# Side-chain replacements in a nanobody directed at a ribonuclease P protein

The target was the ribonuclease P protein component of Candidatus Coproplasma: MRYTRLKKNTDFQKLFKRGKRVFSPHITLLYAPSRTQIMGIALSKKHGKAVRRNRIKRVIRAAYDNTVVNLGCCYSVVVMPKADVEITYGMMERELLSCFKRMNAASQKSPD

The starting binder was a nanobody (VHH) of 112 residues: EVQLVESGGGLVQAGGSLRLSCVASGIIDGSYFLAWYRQPPGNERDWVATILDDRLYYADSVKGRFTVSRDNAKNTLYLQMNSLEPEDTATYYCWDNQYNIWGQGTLVTVSS

Computed backbone of the complex, before any changes:
Amino acid sequence: MRYTRLKKNTDFQKLFKRGKRVFSPHITLLYAPSRTQIMGIALSKKHGKAVRRNRIKRVIRAAYDNTVVNLGCCYSVVVMPKADVEITYGMMERELLSCFKRMNAASQKSPD
Amino acid sequence: EVQLVESGGGLVQAGGSLRLSCVASGIIDGSYFLAWYRQPPGNERDWVATILDDRLYYADSVKGRFTVSRDNAKNTLYLQMNSLEPEDTATYYCWDNQYNIWGQGTLVTVSS
């Protein structure tokens, strides 16, 4: 995999303290600069039972692994899919690429 | 539409306790990325605590003193604040990160 899974409390805290958001029709990404590529997926009971949630995770992980090379910088990211939609690989691939383009553009401007 | 309304703020002496409430209308039952932020007078908004899925996260400055919880039956997020210090003086905001909505805020003033 071209990224590691989000597990460390310090990585979560960094996202919550300084993270920015980017929105697309079926997912939202919360992201912050990182030394390596890190990704986690946030799901709830509204996304379905365990089998359905695990399928959603597999789809998002596969799409993220295929698209993460398109990030210009390393980020720690939480992917937040909407609950009442079917999540497909093609949808995730397109929306992740769109989000990454906006993330890349924002990092080039260096707000400070 | 989803709205968040905070309450429970007020004036309290150092060492005291308060419980803040954030009541949601609408889609809070599906919300799984909720947070408390605070804005001290004249300063930037700062992260306090997060519920992500079933996990709880706290800023180092409040760890051990503050507890976040939720009551899904009442569509309410709580922040129990103990051992309050003057540095905790701020307007406290509830935030649903998935839908990018904020409450109006509730003011907490901690006197020495």
């Amino acid at each position: 995999m071209r990224y590691t899974r989000l597990k460390k409390n310090t990585d979560f805290q960094k996202l919550f303290k300084r993270g920015k958001r980017v929105f697309s029709p079926h997912i939202t990404l919360l992201y912050a600069p990182s030394r390596t590529q890190i990704m986690g997926i946030a799901l709830s009971k509204k996304h379905g039972k365990a089998v359905r949630r695990n399928r959603i995770k597999r789809v998002i992980r596969a799409a993220y692994d295929n698209t993460v090379v398109n990030l210009g910088c390393c980020y720690s990211v939480v992917v937040m899919p909407k609950a009442d939609v079917e999540i497909t690989y093609g949808m995730m691939e397109r929306e992740l690429l769109s989000c990454f383009k906006r993330m890349n553009a924002a990092s080039q401007k260096s707000p400070d | 539409e989803v709205q968040l309304v905070e309450s429970g703020g007020g004036l309290v002496q150092a060492g005291g306790s308060l419980r803040l409430s954030c009541v949601a209308s609408g889609i809070i039952d599906g919300s799984y990325f909720l947070a408390w932020y605070r804005q001290p007078p004249g300063n930037e908004r700062d992260w306090v605590a997060t519920i992500l899925d079933d996990r709880l996260y706290y800023a180092d400055s409040v760890k051990g003193r503050f507890t976040v919880s939720r009551d899904n039956a009442k569509n309410t997020l709580y922040l129990q604040m103990n051992s309050l210090e003057p540095e905790d003086t701020a307007t406290y905001y509830c935030w649903d990160n998935q839908y990018n909505i904020w409450g109006q805020g509730t003011l907490v003033t901690v006197s020495s």

The target site combined an aromatic helical face (Phe12, Phe16), strand residues (Arg21, Phe23, Leu30, Ala42, Met80, Pro81) and a lysine-rich stretch from Leu43 to His47. The starting nanobody met it with all three complementarity-determining regions (CDRs) and with framework residues Tyr37, Asp46 and Trp47. Numbering is sequential along each chain and follows no antibody scheme.

All structures were modelled, so every effect on binding described here is a prediction and not a measurement. Each trial was compared with the parent sequence, meaning the best design up to that point.

## 1. Tyrosine 32 to aspartate and threonine 50 to isoleucine

This variant was predicted to engage the target far less strongly than the parent sequence did. In CDR1, Tyr32 had hydrogen-bonded to the target backbone at Ala42 and Pro81 and rested against Ser44 and His47, while Thr50 in CDR2 had met target Phe16. The variant could not be placed reliably, and neither replacement could be singled out as the cause.

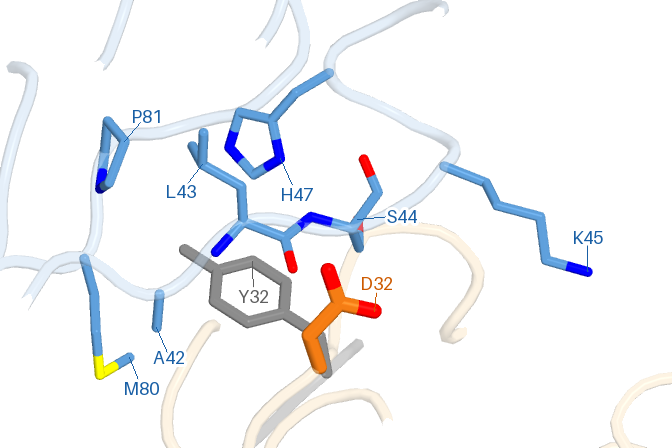
Tyrosine 32 to aspartate, laid onto the earlier pose, with the old side chain gray, the new one orange and target residues, including Ala42, His47 and Pro81, blue. In every panel, a dashed line is a polar contact in that particular model; some don't hold up in repeat predictions, and the text doesn't count them.

## 2. Aspartate 29 to isoleucine and tyrosine 57 to histidine

Per the model, binding after these replacements moved sharply downward. Asp29 in CDR1 had only grazed target Lys46, whereas Tyr57 in CDR2 had lain against target Phe12 and Phe16. A smaller, more polar histidine might cover those rings poorly, but no dependable pose emerged and the two effects were not separated.

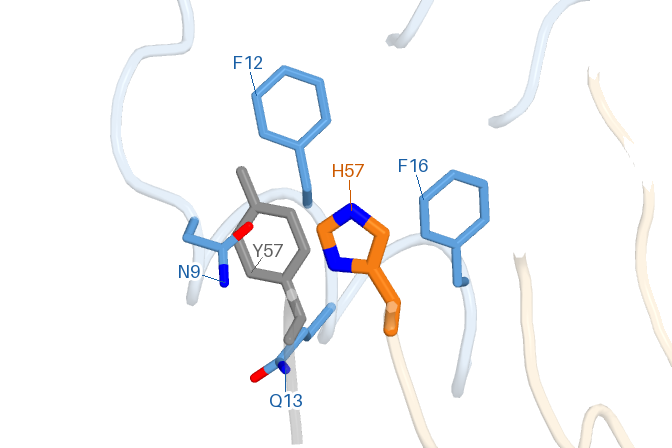
Tyrosine 57 to histidine, with target Asn9, Phe12, Gln13 and Phe16.

## 3. Arginine 55 to tyrosine

The variant was predicted to bind far less strongly. Arg55 in CDR2 had made only marginal contact with target Phe12, yet its replacement left the binding arrangement unresolved. The contacts did not explain so large an effect.

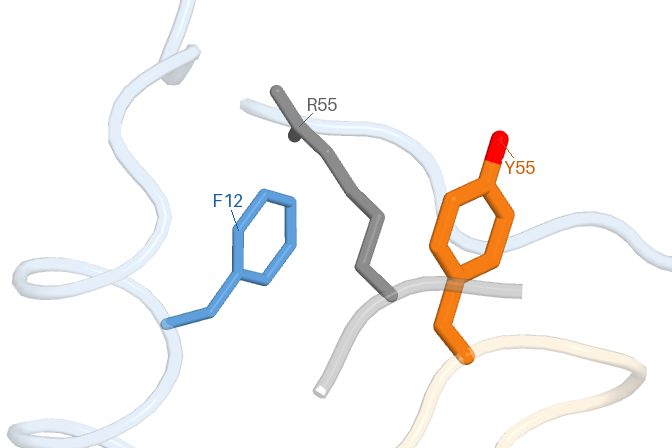
Arginine 55 to tyrosine, with target Phe12.

## 4. Leucine 52 to tyrosine

The model suggested that this replacement rendered the binder much less potent at binding the target. Leu52 in CDR2 had rested on target Ala42. Tyrosine kept that contact, reached Leu43 and hydrogen-bonded to the Ala42 backbone, but the salt bridge from framework Asp46 to target Lys17 disappeared. The larger ring may have gained locally while disturbing the fit elsewhere.

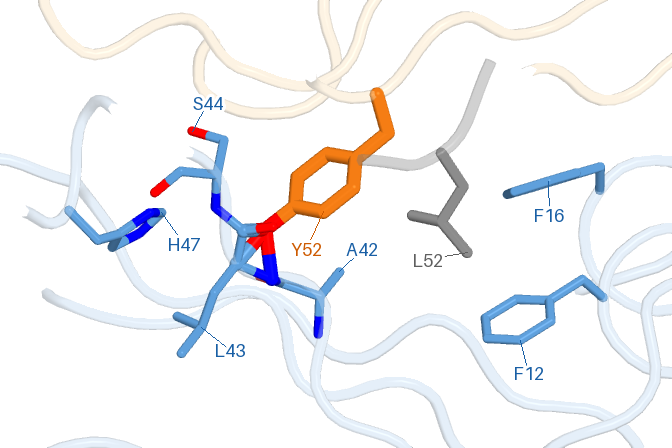
Leucine 52 to tyrosine, with target residues including Phe16, Ala42 and Leu43.

## 5. Tyrosine 32 to phenylalanine and asparagine 100 to tryptophan

Together these replacements greatly weakened predicted binding. Phenylalanine lacked the hydroxyl with which Tyr32 had bonded to the target backbone, and tryptophan added bulk where Asn100 in CDR3 had met target Phe23. Either could have mattered, and the model settled on no trustworthy complex.

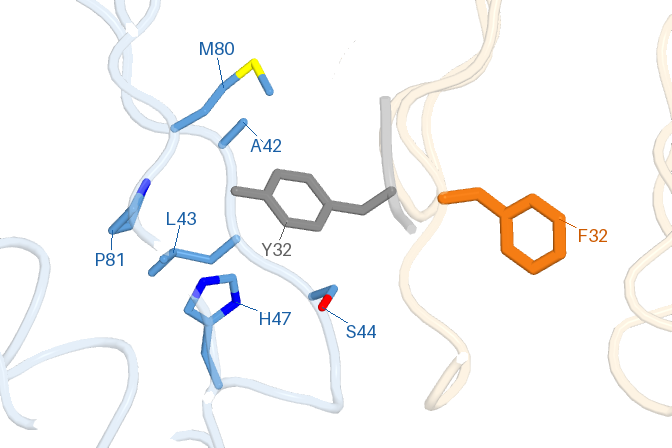
Tyrosine 32 to phenylalanine, laid onto the earlier pose, with target residues including Ala42, His47 and Pro81.

## 6. Asparagine 97 to leucine

This variant was predicted to engage the target far more strongly than the parent sequence did. Asn97 in CDR3 had only brushed target Arg21, Phe23 and Met80, whereas leucine settled against Phe16 and Met80. A nonpolar side chain plausibly suited this hydrophobic surface better than an amide did.

CDR1 also rearranged. Binder Phe33 left target Phe16 and gained Ala42, Leu43 and Ser44, while Tyr32 lost its contact with target His47 and its hydrogen bond to Pro81. The Leu97 variant became the parent sequence.

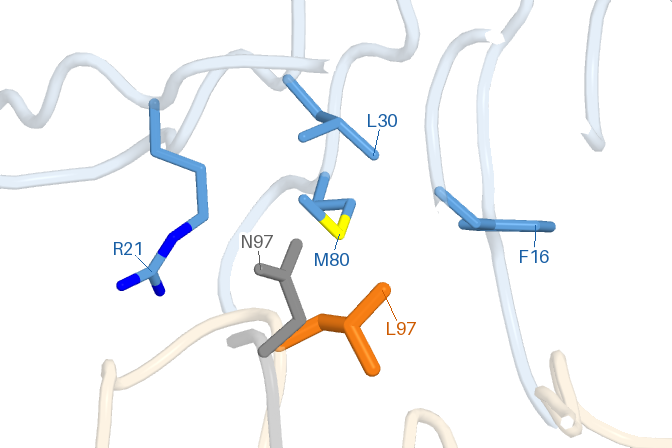
Asparagine 97 to leucine, with target Phe16, Arg21, Leu30 and Met80.

## 7. Aspartate 54 to glutamate

Per the model, binding moved neither clearly up nor down. Asp54 in CDR2 had made no consistent contact, and the longer glutamate formed a salt bridge with target Lys45. Such pairs often contribute little when water competes for both charges, which may have applied here. The replacement was not retained.

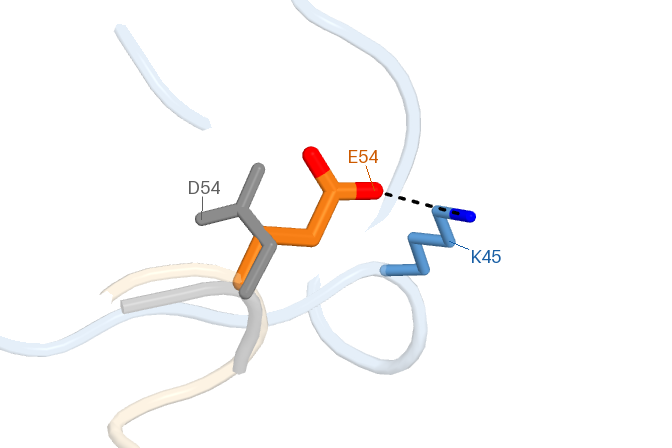
Aspartate 54 to glutamate, with target Lys45.

## 8. Aspartate 29 to glutamate and leucine 97 to aspartate

The variant was expected to bind far less strongly. Binder Asp29 had lain against target Lys46, near the target's like-charged Asp84, but glutamate found no lasting partner. Asp97 gave up the contact of leucine with target Phe16 and only skimmed Arg21 and Met80. The pose shifted, with binder Tyr32 regaining its earlier contacts and Phe33 leaving target residues 42 to 44. Given trial 6, a charge on the hydrophobic patch was the likelier cause, although it was not isolated.

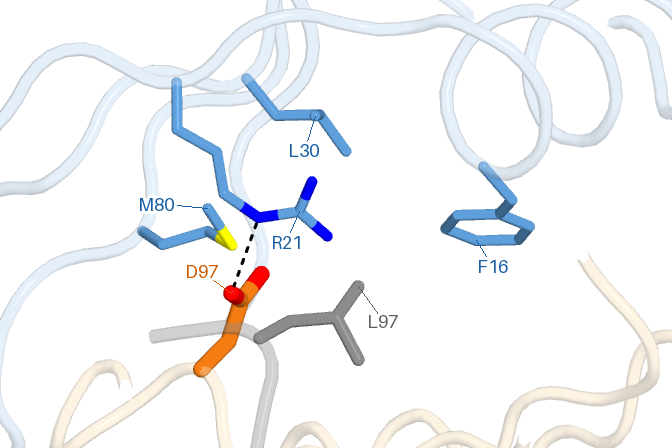
Leucine 97 to aspartate, with target Phe16, Arg21, Leu30 and Met80.

## 9. Tyrosine 32 to phenylalanine and phenylalanine 33 to tryptophan

The model suggested that this pair made the binder much less potent at binding. Tyr32 had by now lain against target Ser44 and Lys46, and phenylalanine kept only Lys46. Trp33 preserved the contacts of Phe33 with target Ala42, Leu43, His47 and Met80, but lost Ser44. Binder Leu97 also parted from Met80, and binder Asp53 lost a salt bridge to target Lys45. Crowding by tryptophan was possible, but the phenylalanine could not be excluded as a cause.

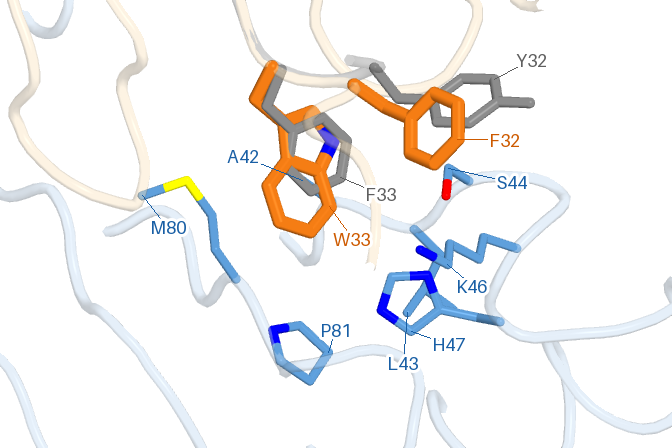
Phenylalanine 33 to tryptophan and tyrosine 32 to phenylalanine, with target residues including Ala42, Ser44, Lys46 and Met80.

## 10. Isoleucine 28 to threonine

This replacement left predicted binding essentially unchanged. Neither side chain at this CDR1 position held a persistent contact with the target, so the added polarity presumably had little to act on. Ile28 was kept.

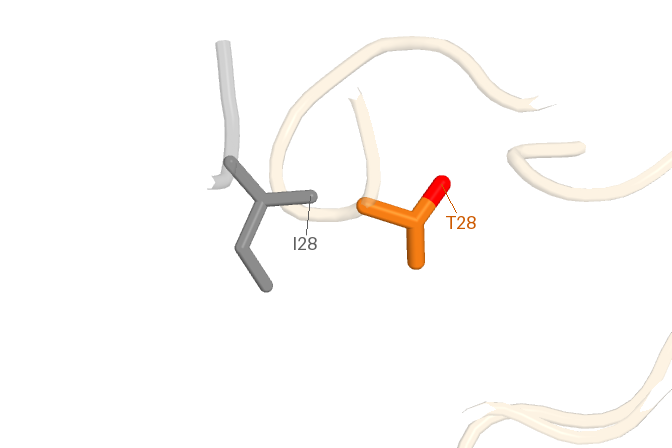
Isoleucine 28 to threonine, with the old binder laid onto the new pose and no target residue near enough to draw.

## 11. Tyrosine 32 to serine and tyrosine 99 to asparagine

This variant was predicted to engage the target about as strongly as the parent sequence did. Ser32 made only slight contact with target Ser44 and Lys46, and Asn99 in CDR3 loosened the contact that tyrosine had made with target Lys82. The links from binder Asp53 to Lys45 and from Leu97 to Met80 were also lost. Neither ring therefore seemed essential in this setting, but the variant was not adopted.

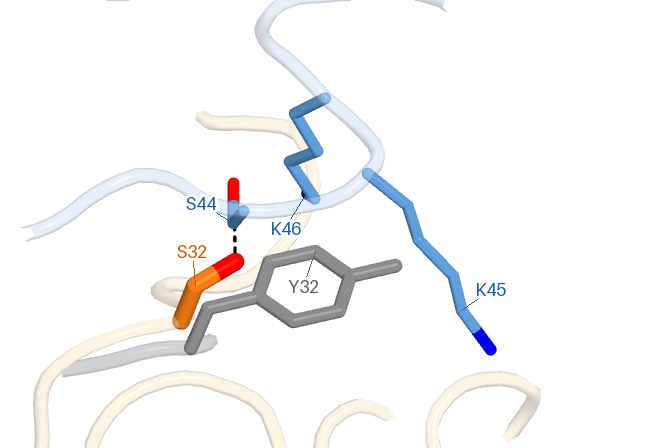
Tyrosine 32 to serine, with target Ser44, Lys45 and Lys46.

## 12. Tyrosine 32 to threonine

Per the model, binding stayed about level. Threonine maintained the contacts with target Ser44 and Lys46 and added a hydrogen bond to Ser44, while binder Asp53 again lost its salt bridge. This single replacement indicated that a small side chain sufficed at position 32 once Leu97 was present. The parent sequence was unchanged.

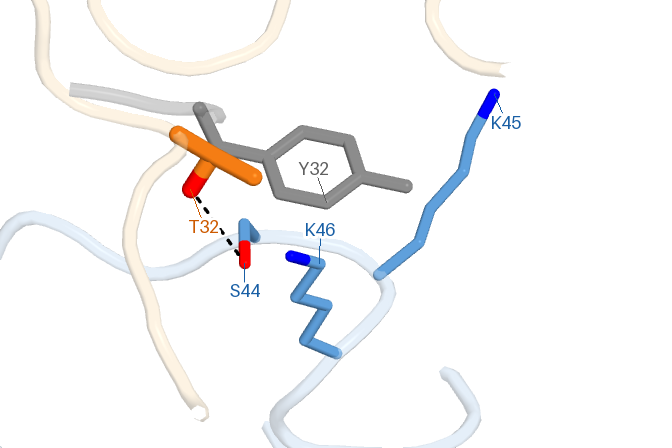
Tyrosine 32 to threonine, with target Ser44, Lys45 and Lys46.

## 13. Phenylalanine 33 to aspartate and glutamine 98 to histidine

The variant was predicted to bind less strongly. Asp33 only skimmed target residues 42 to 44, leaving His47 and Met80. In CDR3, Gln98 had hydrogen-bonded through its backbone to target Thr28, and also to the backbone of Met80 and Pro81. Histidine kept only the Pro81 bond, while contacting Ala42, Lys46, His47 and Met80.

Binder Asp96 gained a salt bridge to target Lys46 and Leu52 met Ala42, while Asp53 lost its bridge to Lys45. The new contacts apparently did not compensate for the missing ring, the lost hydrogen bonds or both.

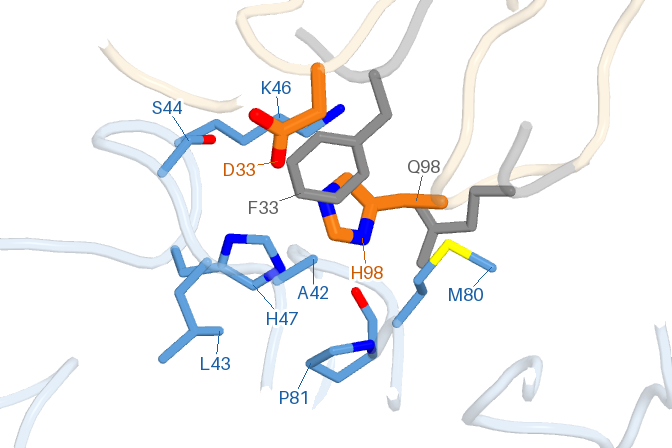
Glutamine 98 to histidine and phenylalanine 33 to aspartate, with target residues including Ala42, His47, Met80 and Pro81.

## 14. Tyrosine 32 to proline and tryptophan 95 to tyrosine

The model suggested that this pair made the binder more potent at binding the target. Pro32 kept contact with target Ser44 but not Lys46. In CDR3, Tyr95 lay against target Arg21 as tryptophan had, and added a hydrogen bond to it. The predicted gain came although binder Phe33, Asp53 and Tyr99 lost their links to target Ser44, Lys45 and Lys82, respectively. The new bond or a stiffer CDR1 might have been responsible, but neither was tested alone. Both replacements were carried forward.

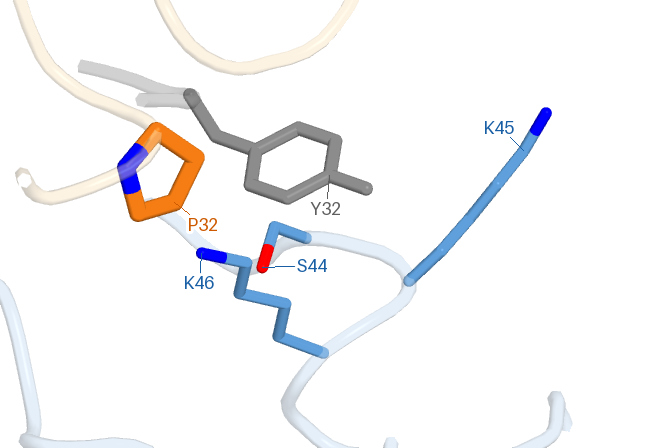
Tyrosine 32 to proline, with target Ser44, Lys45 and Lys46.

## 15. Tyrosine 57 to phenylalanine

This replacement had no clear effect on predicted binding. Phenylalanine covered target Phe12 and Phe16 as tyrosine had, and binder Arg55 came against Phe12. The hydroxyl thus appeared dispensable, and the ring probably supplied the useful contact. Tyr57 was kept.

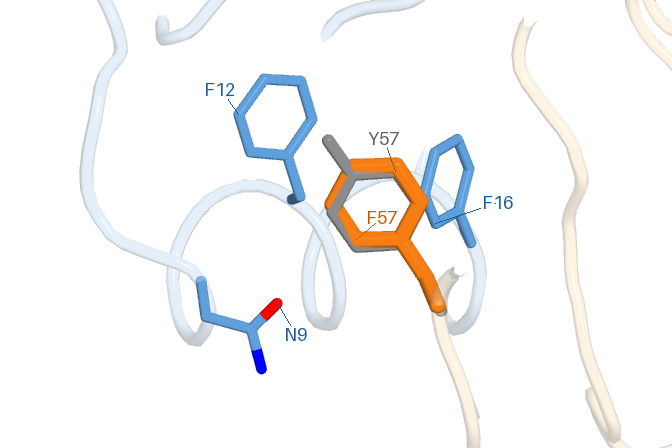
Tyrosine 57 to phenylalanine, with target Asn9, Phe12 and Phe16.

## 16. Tyrosine 57 to tryptophan and tyrosine 95 to alanine

This variant was predicted to engage the target about as strongly as the parent sequence did. Trp57 still covered target Phe12 and Phe16 and added a hydrogen bond to Asn9, whereas Ala95 lost hold of Arg21. Elsewhere, the backbone of binder Leu97 bonded to Arg21, and binder Arg55 and Gln98 met target Phe12 and Met80, respectively. Gains may have offset losses, or position 95 may have mattered little. Neither replacement was retained.

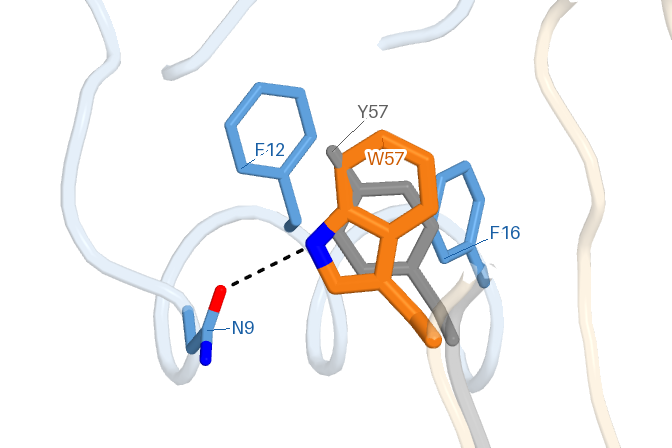
Tyrosine 57 to tryptophan, with target Asn9, Phe12 and Phe16.

## The final design and the preferences of the target

The best design came from trial 14 and carried asparagine 97 to leucine, tyrosine 32 to proline and tryptophan 95 to tyrosine. It was predicted to bind far more strongly than the starting nanobody, with a confidently modelled interface.

Its sequence was: EVQLVESGGGLVQAGGSLRLSCVASGIIDGSPFLAWYRQPPGNERDWVATILDDRLYYADSVKGRFTVSRDNAKNTLYLQMNSLEPEDTATYYCYDLQYNIWGQGTLVTVSS

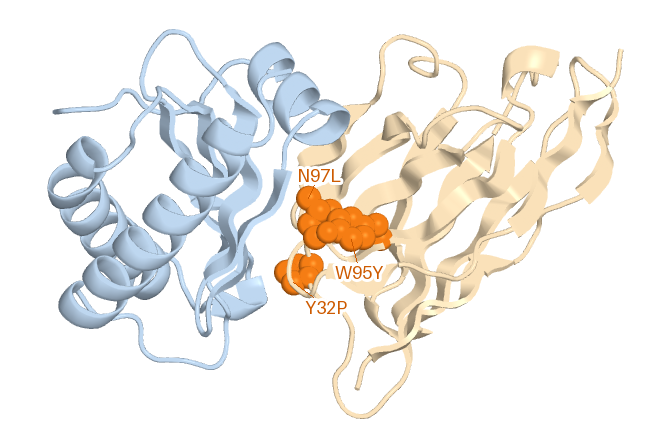
The whole final complex, with the target pale blue, the binder pale orange and the side chains that differ from the start as orange spheres.

The predictions chiefly favored nonpolar cover of target Phe12, Phe16 and Met80. Leucine at binder position 97 gave the clearest gain, and position 57 accepted tyrosine, phenylalanine or, in a paired replacement, tryptophan. Binder Trp47, Thr50 and Leu52 also met Phe16, while Phe33 covered Ala42, Leu43, His47 and Met80.

Around this core, the favored design bonded Tyr37 and Tyr95 to target Arg21, Gln98 to the target backbone and Asp46 to target Lys17, although none of these links was shown to be necessary. With Leu97 present, position 32 tolerated small side chains or proline, and salt bridges to target Lys45 came and went without tracking the outcome.

The predictions argued against tyrosine at binder positions 52 and 55. Less directly, because the replacements were paired, they disfavored aspartate at 33 or 97, tryptophan at 33 or 100, phenylalanine at 32 and histidine at 57 or 98. Despite the many basic residues at this site, the models favored well-fitted hydrophobic side chains over added negative charge.